The target is calglandulin, a eukaryotic protein of the EF-hand family.

Target sequence: MAQRLTEEQLTEYKEAFSLFDKDGDGAITTKELGTVMRSLGHNPTEAELQSMIDQVDANGSGTVDFAEFLSLMAKQSKDSDSEEEIREAFRVFDKDGNGYISTAELRHVLTNLGEKLTDEEVDEMIKEADVDGDGRVNYEEFVRVMMEK

Its site is largely helical, with nonpolar residues such as Leu19, Phe20, Ile86, Leu110, Met125 and Met146 set among many glutamates. The binder is a 63-residue minibinder that meets this site with two helices.

Starting binder: MSPRVKRYWRMFFQLLAHYLEILARGGDSEDDRALLRFLREMMSRTLQRGARVAREERRARNN

Computed backbone of the complex, before any changes:
């Protein structure tokens, strides 16, 4: 089960960890560990998560540093169910069931979830998702692209 | 789309899937509401960073 971390994985894990390390102090809380792992496509059970916390936080400090996080991640395999979870999230917005969502609908989702996003920030992300510039996102293709190395 | 921007989109949708999962189970306990607020915050931070990276990479390509 344990596996060697690739350079690409290490970069990915650094980026995810840094998002949750709001204070820049090199640590995240044990409360945040599960969410960090979910953001990386891992879906530990509550029992697995508690075991990880016990392993790295035996003294109850409530924090996990990056080295501890990496050691936990090196033991994990990617959860194949995470792709289907993303696809199901898209289906919530595909009202016609045709495999597309409009960029207007995606913008609405981004704006509702991230009220602090500027219009320019939303525009940048929509621009990346609308590869063809046709005002629609083929989300099955988009999921496939997102899940590729 | 660059590998970095792909990762931010992937993270965003994985957080969104978690968010929707909580909502599907009711999402009405105090702990659930706190988790939903936290997930919205992290989705926003993820998109903000993704947008910054996308803009930086576009400018580099144009040079």
């Amino acid at each position: 089960m344990a596996q060697r971390l690739t350079e690409e994985q290490l970069t990915e894990y650094k980026e995810a960890f840094s998002l949750f390390d709001k204070d820049g102090d090199g640590a995240i809380t044990t409360k945040e560990l599960g969410t960090v792992m979910r953001s990386l496509g891992h879906n530990p059970t509550e029992a697995e998560l508690q075991s990880m916390i016990d392993q790295v936080d035996a003294n109850g400090s409530g924090t996990v540093d990056f080295a501890e996080f990496l050691s936990l991640m090196a033991k994990q395999s990617k959860d194949s169910d995470s792709e289907e979870e993303i696809r199901e999230a898209f289906r919530v917005f595909d009202k016609d069931g045709n495999g597309y969502i409009s960029t207007a609908e995606l913008r609405h989702v981004l704006t509702n979830l991230g009220e602090k996003l500027t219009d320019e920030e939303v525009d940048e992300m929509i621009k990346e998702a609308d590869v063809d510039g046709d005002g629609r996102v083929n989300y099955e293709e988009f999921v496939r692209v997102m899940m590729e190395k | 789309m660059s590998p970095r921007v792909k990762r931010y989109w992937r993270m965003f949708f994985q957080l969104l899937a978690h968010y929707l999962e909580i909502l599907a189970r009711g999402g009405d306990s105090e702990d659930d509401r706190a988790l939903l607020r936290f997930l919205r915050e992290m989705m926003s931070r993820t998109l903000q960073r993704g947008a910054r990276v996308a803009r930086e990479e576009r400018r580099a390509r144009n040079n």

All structures here are computed, and the effect of each mutation is inferred from a prediction rather than measured. Each variant is made from, and compared with, the best design so far, called the working design. Mutations always refer to binder residues.

What happens to predicted affinity when Leu35Gln is introduced into the binder?

Result: It holds steady. Leu35, in the second helix, only grazes target Thr35, whereas glutamine hydrogen-bonds to it. An exposed hydrogen bond competes with water, which may explain the lack of gain. The starting binder remains the working design.

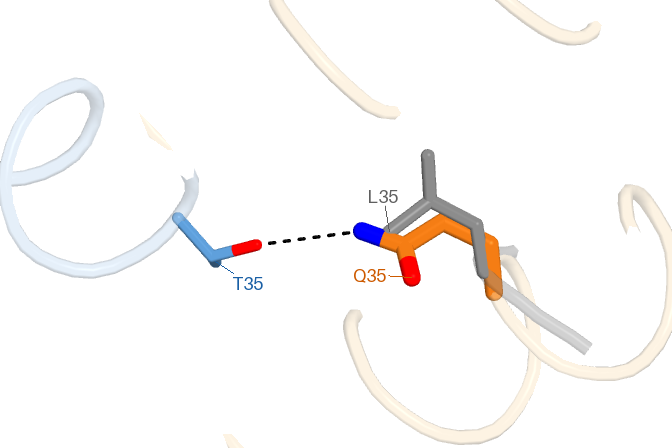
Leu35Gln beside target Thr35, with the old side chain gray, the new one orange and target residues blue. Dashes in these pictures mark polar contacts in a single prediction; a bond that most other predictions lack is treated as absent in the text.

Would the Gly50Met variant be predicted to bind less well than the working design?

Result: No; better binding is predicted. Gly50, in the second helix, has no side chain and hardly reaches target Met125, while methionine rests against it. Added nonpolar contact and a residue better suited to a helix may both help. Binder Trp9 also gains a hydrogen bond to target Glu128. Gly50Met is carried forward.

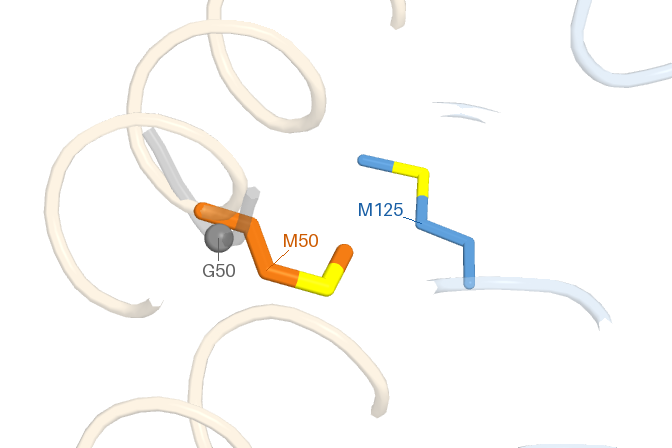
Gly50Met with target Met125.

If Met11Ile/Leu35Gln were the only difference from the working design, would predicted binding remain the same?

Result: Yes, about the same. In the first helix, Met11 touches target Ala16, Leu19 and Ser39; the shorter isoleucine keeps the two nonpolar partners but loses Ser39. Gln35 again hydrogen-bonds to target Thr35. Neither mutation is kept.

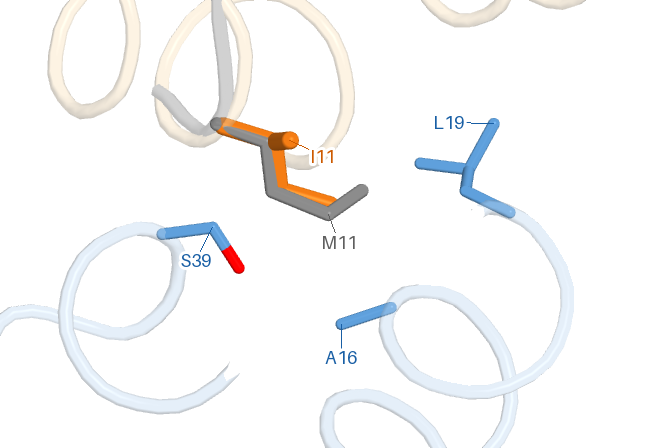
Met11Ile with target Ala16, Leu19 and Ser39.

If we make Met11Ile alone, do we lose predicted affinity?

Result: No, it is kept. Isoleucine again contacts target Ala16 and Leu19 without reaching Ser39, suggesting that the nonpolar contacts are what this position needs. With no gain, Met11 stays.

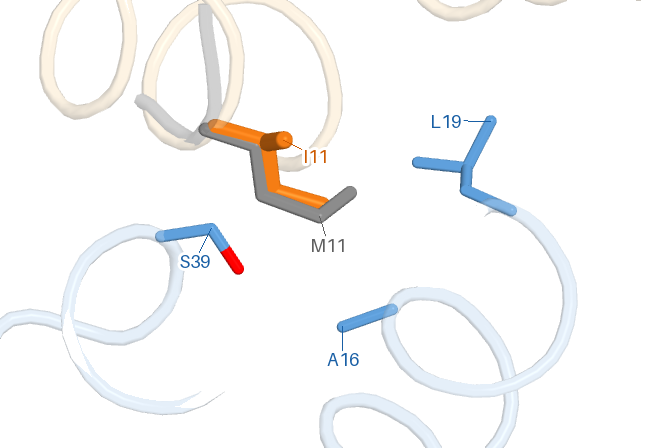
Met11Ile as a single mutation, near target Ala16, Leu19 and Ser39.

What happens to computed affinity when Trp9Phe/Gln48Met is introduced?

Result: It falls. Trp9, in the first helix, lies against target Leu110, Met125, Phe142 and Met146 and hydrogen-bonds to Glu128. Phenylalanine, smaller and without a ring NH, loses Leu110, Met125 and that bond. In the second helix, Met48 contacts target Lys116 and Leu117, where glutamine made only faint contact. Losing tryptophan is the likelier cause, though the mutations are not tested separately. Both are dropped.

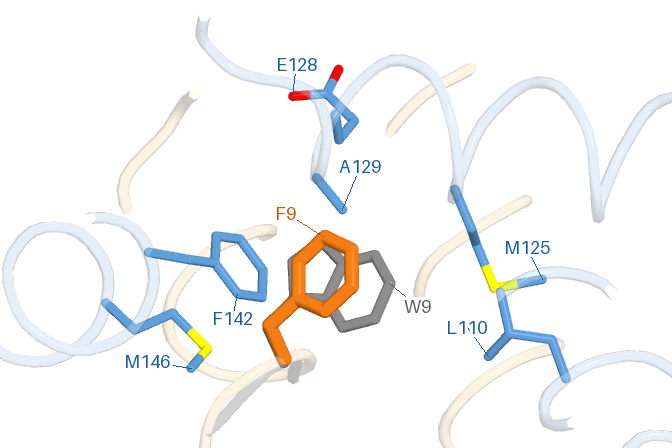
Trp9Phe among target Leu110, Met125, Glu128, Phe142 and Met146.

Would Gln14Glu/Glu21Asp be expected to give weaker binding?

Result: No, comparable binding is expected. Both positions are in the first helix. Glu14 keeps glutamine's contacts with target Ser39, Gly41, Ser82 and Ile86, but loses a hydrogen bond to the Ser82 backbone and brings negative charge near Glu85. Asp21 preserves the salt bridge to target Arg38 while withdrawing from Glu85. One repulsion may simply replace another, and the working design is unchanged.

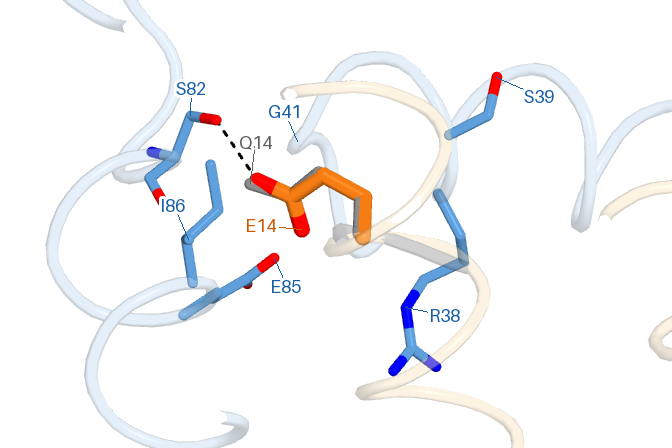
Gln14Glu near target Ser39, Gly41, Ser82, Glu85 and Ile86.

With Leu16Asn/Arg58Asp as the only difference, would modelled binding stay the same?

Result: No, it would decrease. Asn16, in the first helix, still touches target Phe93, but offers that ring a polar amide in place of leucine's hydrocarbon. Late in the second helix, Arg58 brushes target Glu124, while aspartate finds no lasting partner and puts negative charge near an acidic surface. Either change could be responsible, and neither is kept.

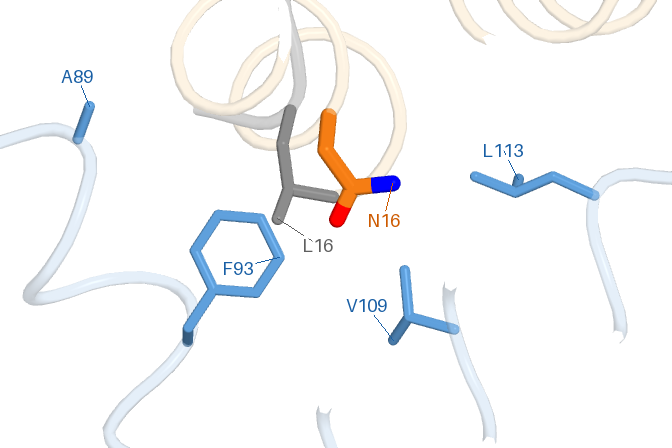
Leu16Asn near target Ala89, Phe93, Val109 and Leu113.

If we make Arg10Tyr/Met42Leu, do we lose predicted affinity?

Result: Yes, it falls. Arg10, in the first helix, contacts target Ile86, Met146 and Met147 and hydrogen-bonds to the Met146 backbone. Tyrosine gives up Met146, reaching Leu40 and Gly41 and bonding to Ser82 instead. In the second helix, Leu42 touches target Phe20 as methionine does. Losing arginine's charge and backbone bond may be the cost, but the pair leaves this unproven. The variant is set aside.

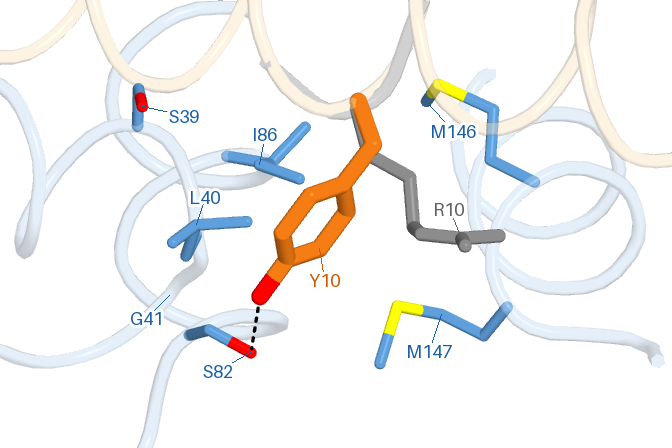
Arg10Tyr among target Leu40, Gly41, Ser82, Ile86, Met146 and Met147.

What does Leu39Val do to predicted affinity?

Result: Predicted affinity holds steady. Leucine and valine at this second-helix position both only skim target Thr35, so shortening the side chain probably removes little that matters. Leu39 stays.

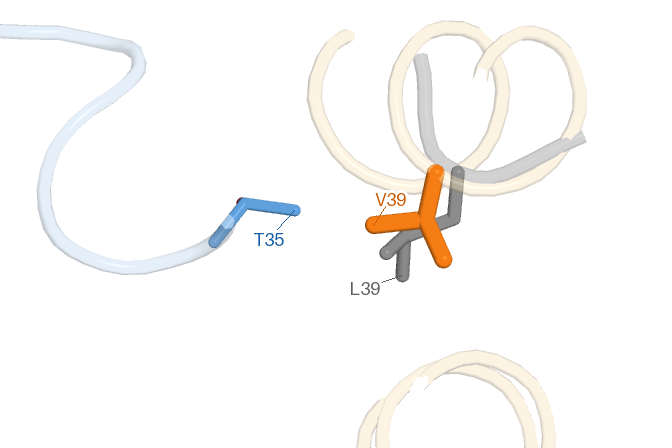
Leu39Val beside target Thr35.

Would the Ala17Tyr variant be expected to bind less well than the working design?

Result: No, comparable binding is expected. Ala17, in the first helix, makes light contact with target Glu85 and Ala89. Tyrosine extends against Glu85 and Glu88, but charged side chains probably offer an aromatic ring little reward. Ala17 stays.

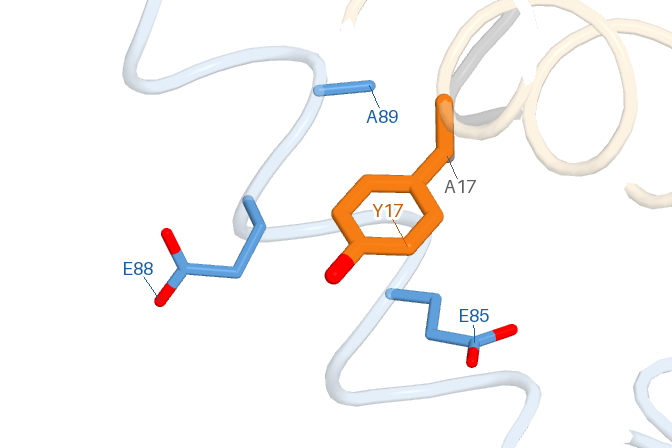
Ala17Tyr with target Glu85, Glu88 and Ala89.

If Met42Gln were the only difference, would predicted binding remain the same?

Result: Yes, it would. Glutamine, similar in length to methionine, keeps the contact with target Phe20 and adds a hydrogen bond to the Leu19 backbone. That bond may only repay the cost of drawing an amide out of water. The mutation is not adopted.

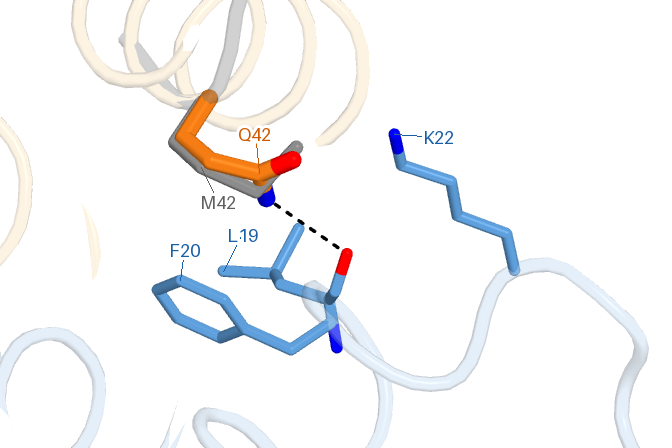
Met42Gln near target Leu19, Phe20 and Lys22.

If we make Met42Val, do we lose computed affinity?

Result: No, it is kept. Even the short valine reaches target Phe20. Position 42 therefore seems tolerant, which points further toward Arg10Tyr as the cause of the earlier loss. Met42 stays.

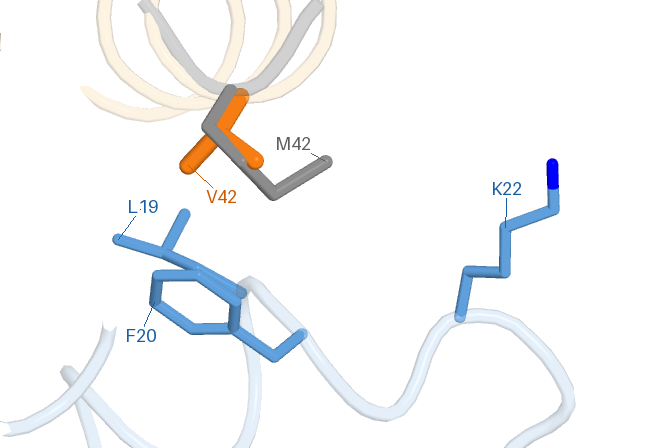
Met42Val near target Leu19, Phe20 and Lys22.

What happens to predicted affinity when Gln14Arg/Ala54Met is introduced?

Result: It rises. Arg14 retains glutamine's contacts with target Ser39, Gly41 and Ile86 and a hydrogen bond to Ser82, while adding Leu40 and a salt bridge to Glu12. In the second helix, Ala54 has no consistent partner, but methionine reaches target Glu124, Met125 and Glu128. Complementary charge and greater reach could each contribute, and their shares cannot be separated. Both mutations enter the working design.

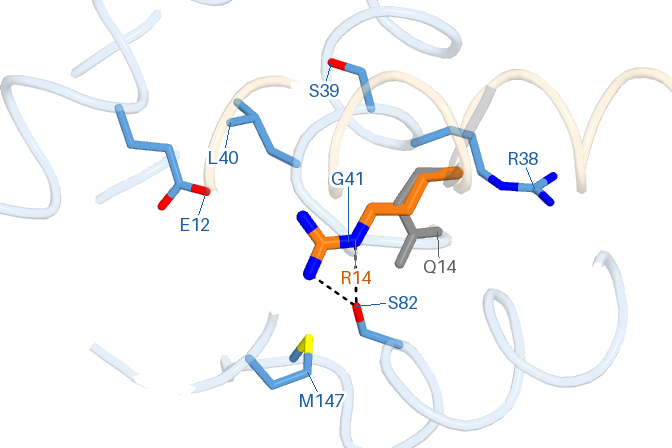
Gln14Arg with target Glu12, Ser39, Leu40, Gly41 and Ser82.

Would Leu35Lys/Glu41Leu be predicted to bind less well than the working design?

Result: Yes, weaker binding is predicted. Leucine cannot make the salt bridge that Glu41, in the second helix, forms with target Lys22. The binder shifts position: Leu41 meets target Phe20, Leu33 and Met37, Lys35 meets Leu72 instead of Thr35, and binder Met11 loses target Leu19 and Ser39. The new nonpolar contacts apparently fail to compensate, though which mutation drives the shift is unclear. Both are dropped.

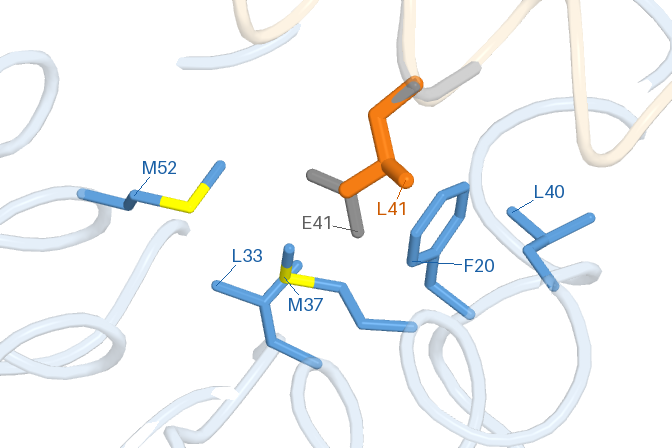
Glu41Leu near target Phe20, Leu33 and Met37, with the old binder laid onto the new pose.

If Lys6Arg/His18Asn were the only difference, would modelled binding remain the same?

Result: Yes, roughly. Lys6, early in the first helix, hydrogen-bonds to the backbone of target Val145 and forms a salt bridge with Glu148. Arginine stays against Met146 but bonds to the Glu148 backbone instead. Asn18 keeps histidine's contact with target Arg38 and adds a hydrogen bond. These polar exchanges seem to balance, and neither is kept.

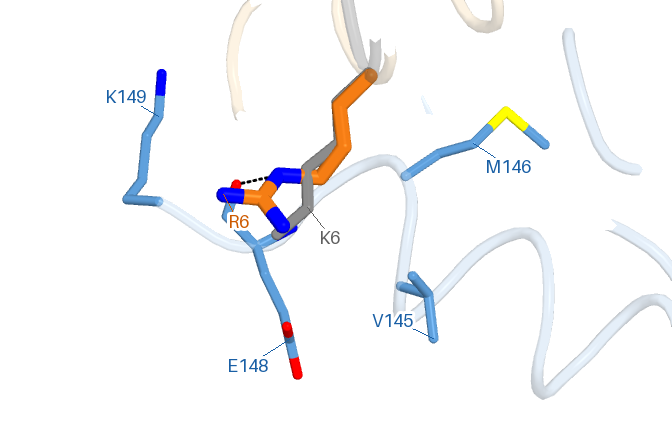
Lys6Arg near target Val145, Met146, Glu148 and Lys149.

If we make Met54Lys, do we lose predicted affinity?

Result: No, it is kept. Lysine still lies along target Glu124 and trades methionine's contact with Met125 for a salt bridge to Glu128. Either long side chain seems to suit this boundary between nonpolar and acidic surface. Met54 stays.

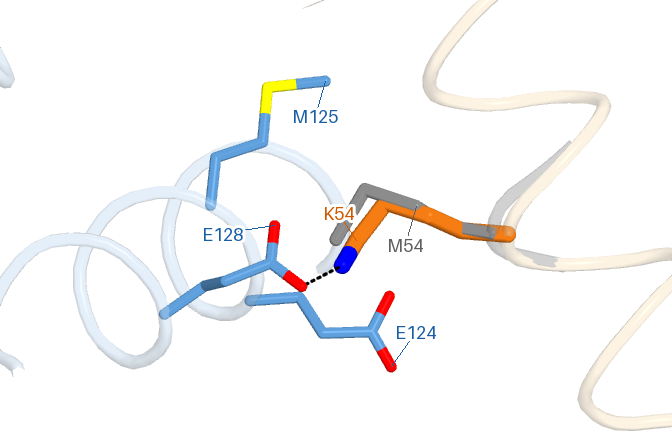
Met54Lys with target Glu124, Met125 and Glu128.

The best design overall carries Gln14Arg/Gly50Met/Ala54Met. It is predicted to bind far better than the starting binder, and its interface is modelled with confidence.

Final binder: MSPRVKRYWRMFFRLLAHYLEILARGGDSEDDRALLRFLREMMSRTLQRMARVMREERRARNN

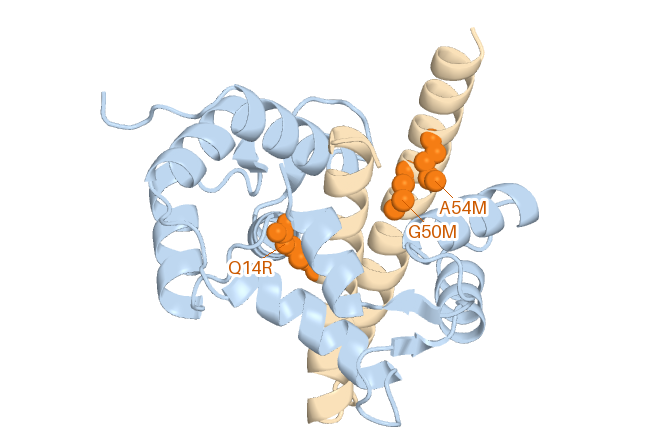
The final complex, with the target pale blue, the binder pale orange and side chains that differ from the start as orange spheres.

The predictions favor a binder with a substantial nonpolar core. Trp9 and Phe13 supply large rings against target Phe142 and Met146, while Phe12 and Leu47 cover target Leu110 and Leu113, and Phe38 meets target Phe20. Methionine at binder position 50, against target Met125, is the one gain traceable to a single mutation. Position 11 accepts methionine or isoleucine, and position 54 methionine or lysine.

Around that core, the predictions favor complementary charges: binder Arg10 and Arg14 toward target Glu12, Arg58 toward Glu124, an acidic residue at position 21 toward Arg38, and Glu41 toward Lys22. Extra hydrogen bonds at positions 35 and 42, or bulk at 17, bring no predicted gain. The changes to avoid appear to be shrinking Trp9, making Leu16 polar, and removing or reversing the charges at 10, 41 and 58, although each is seen only alongside a second mutation.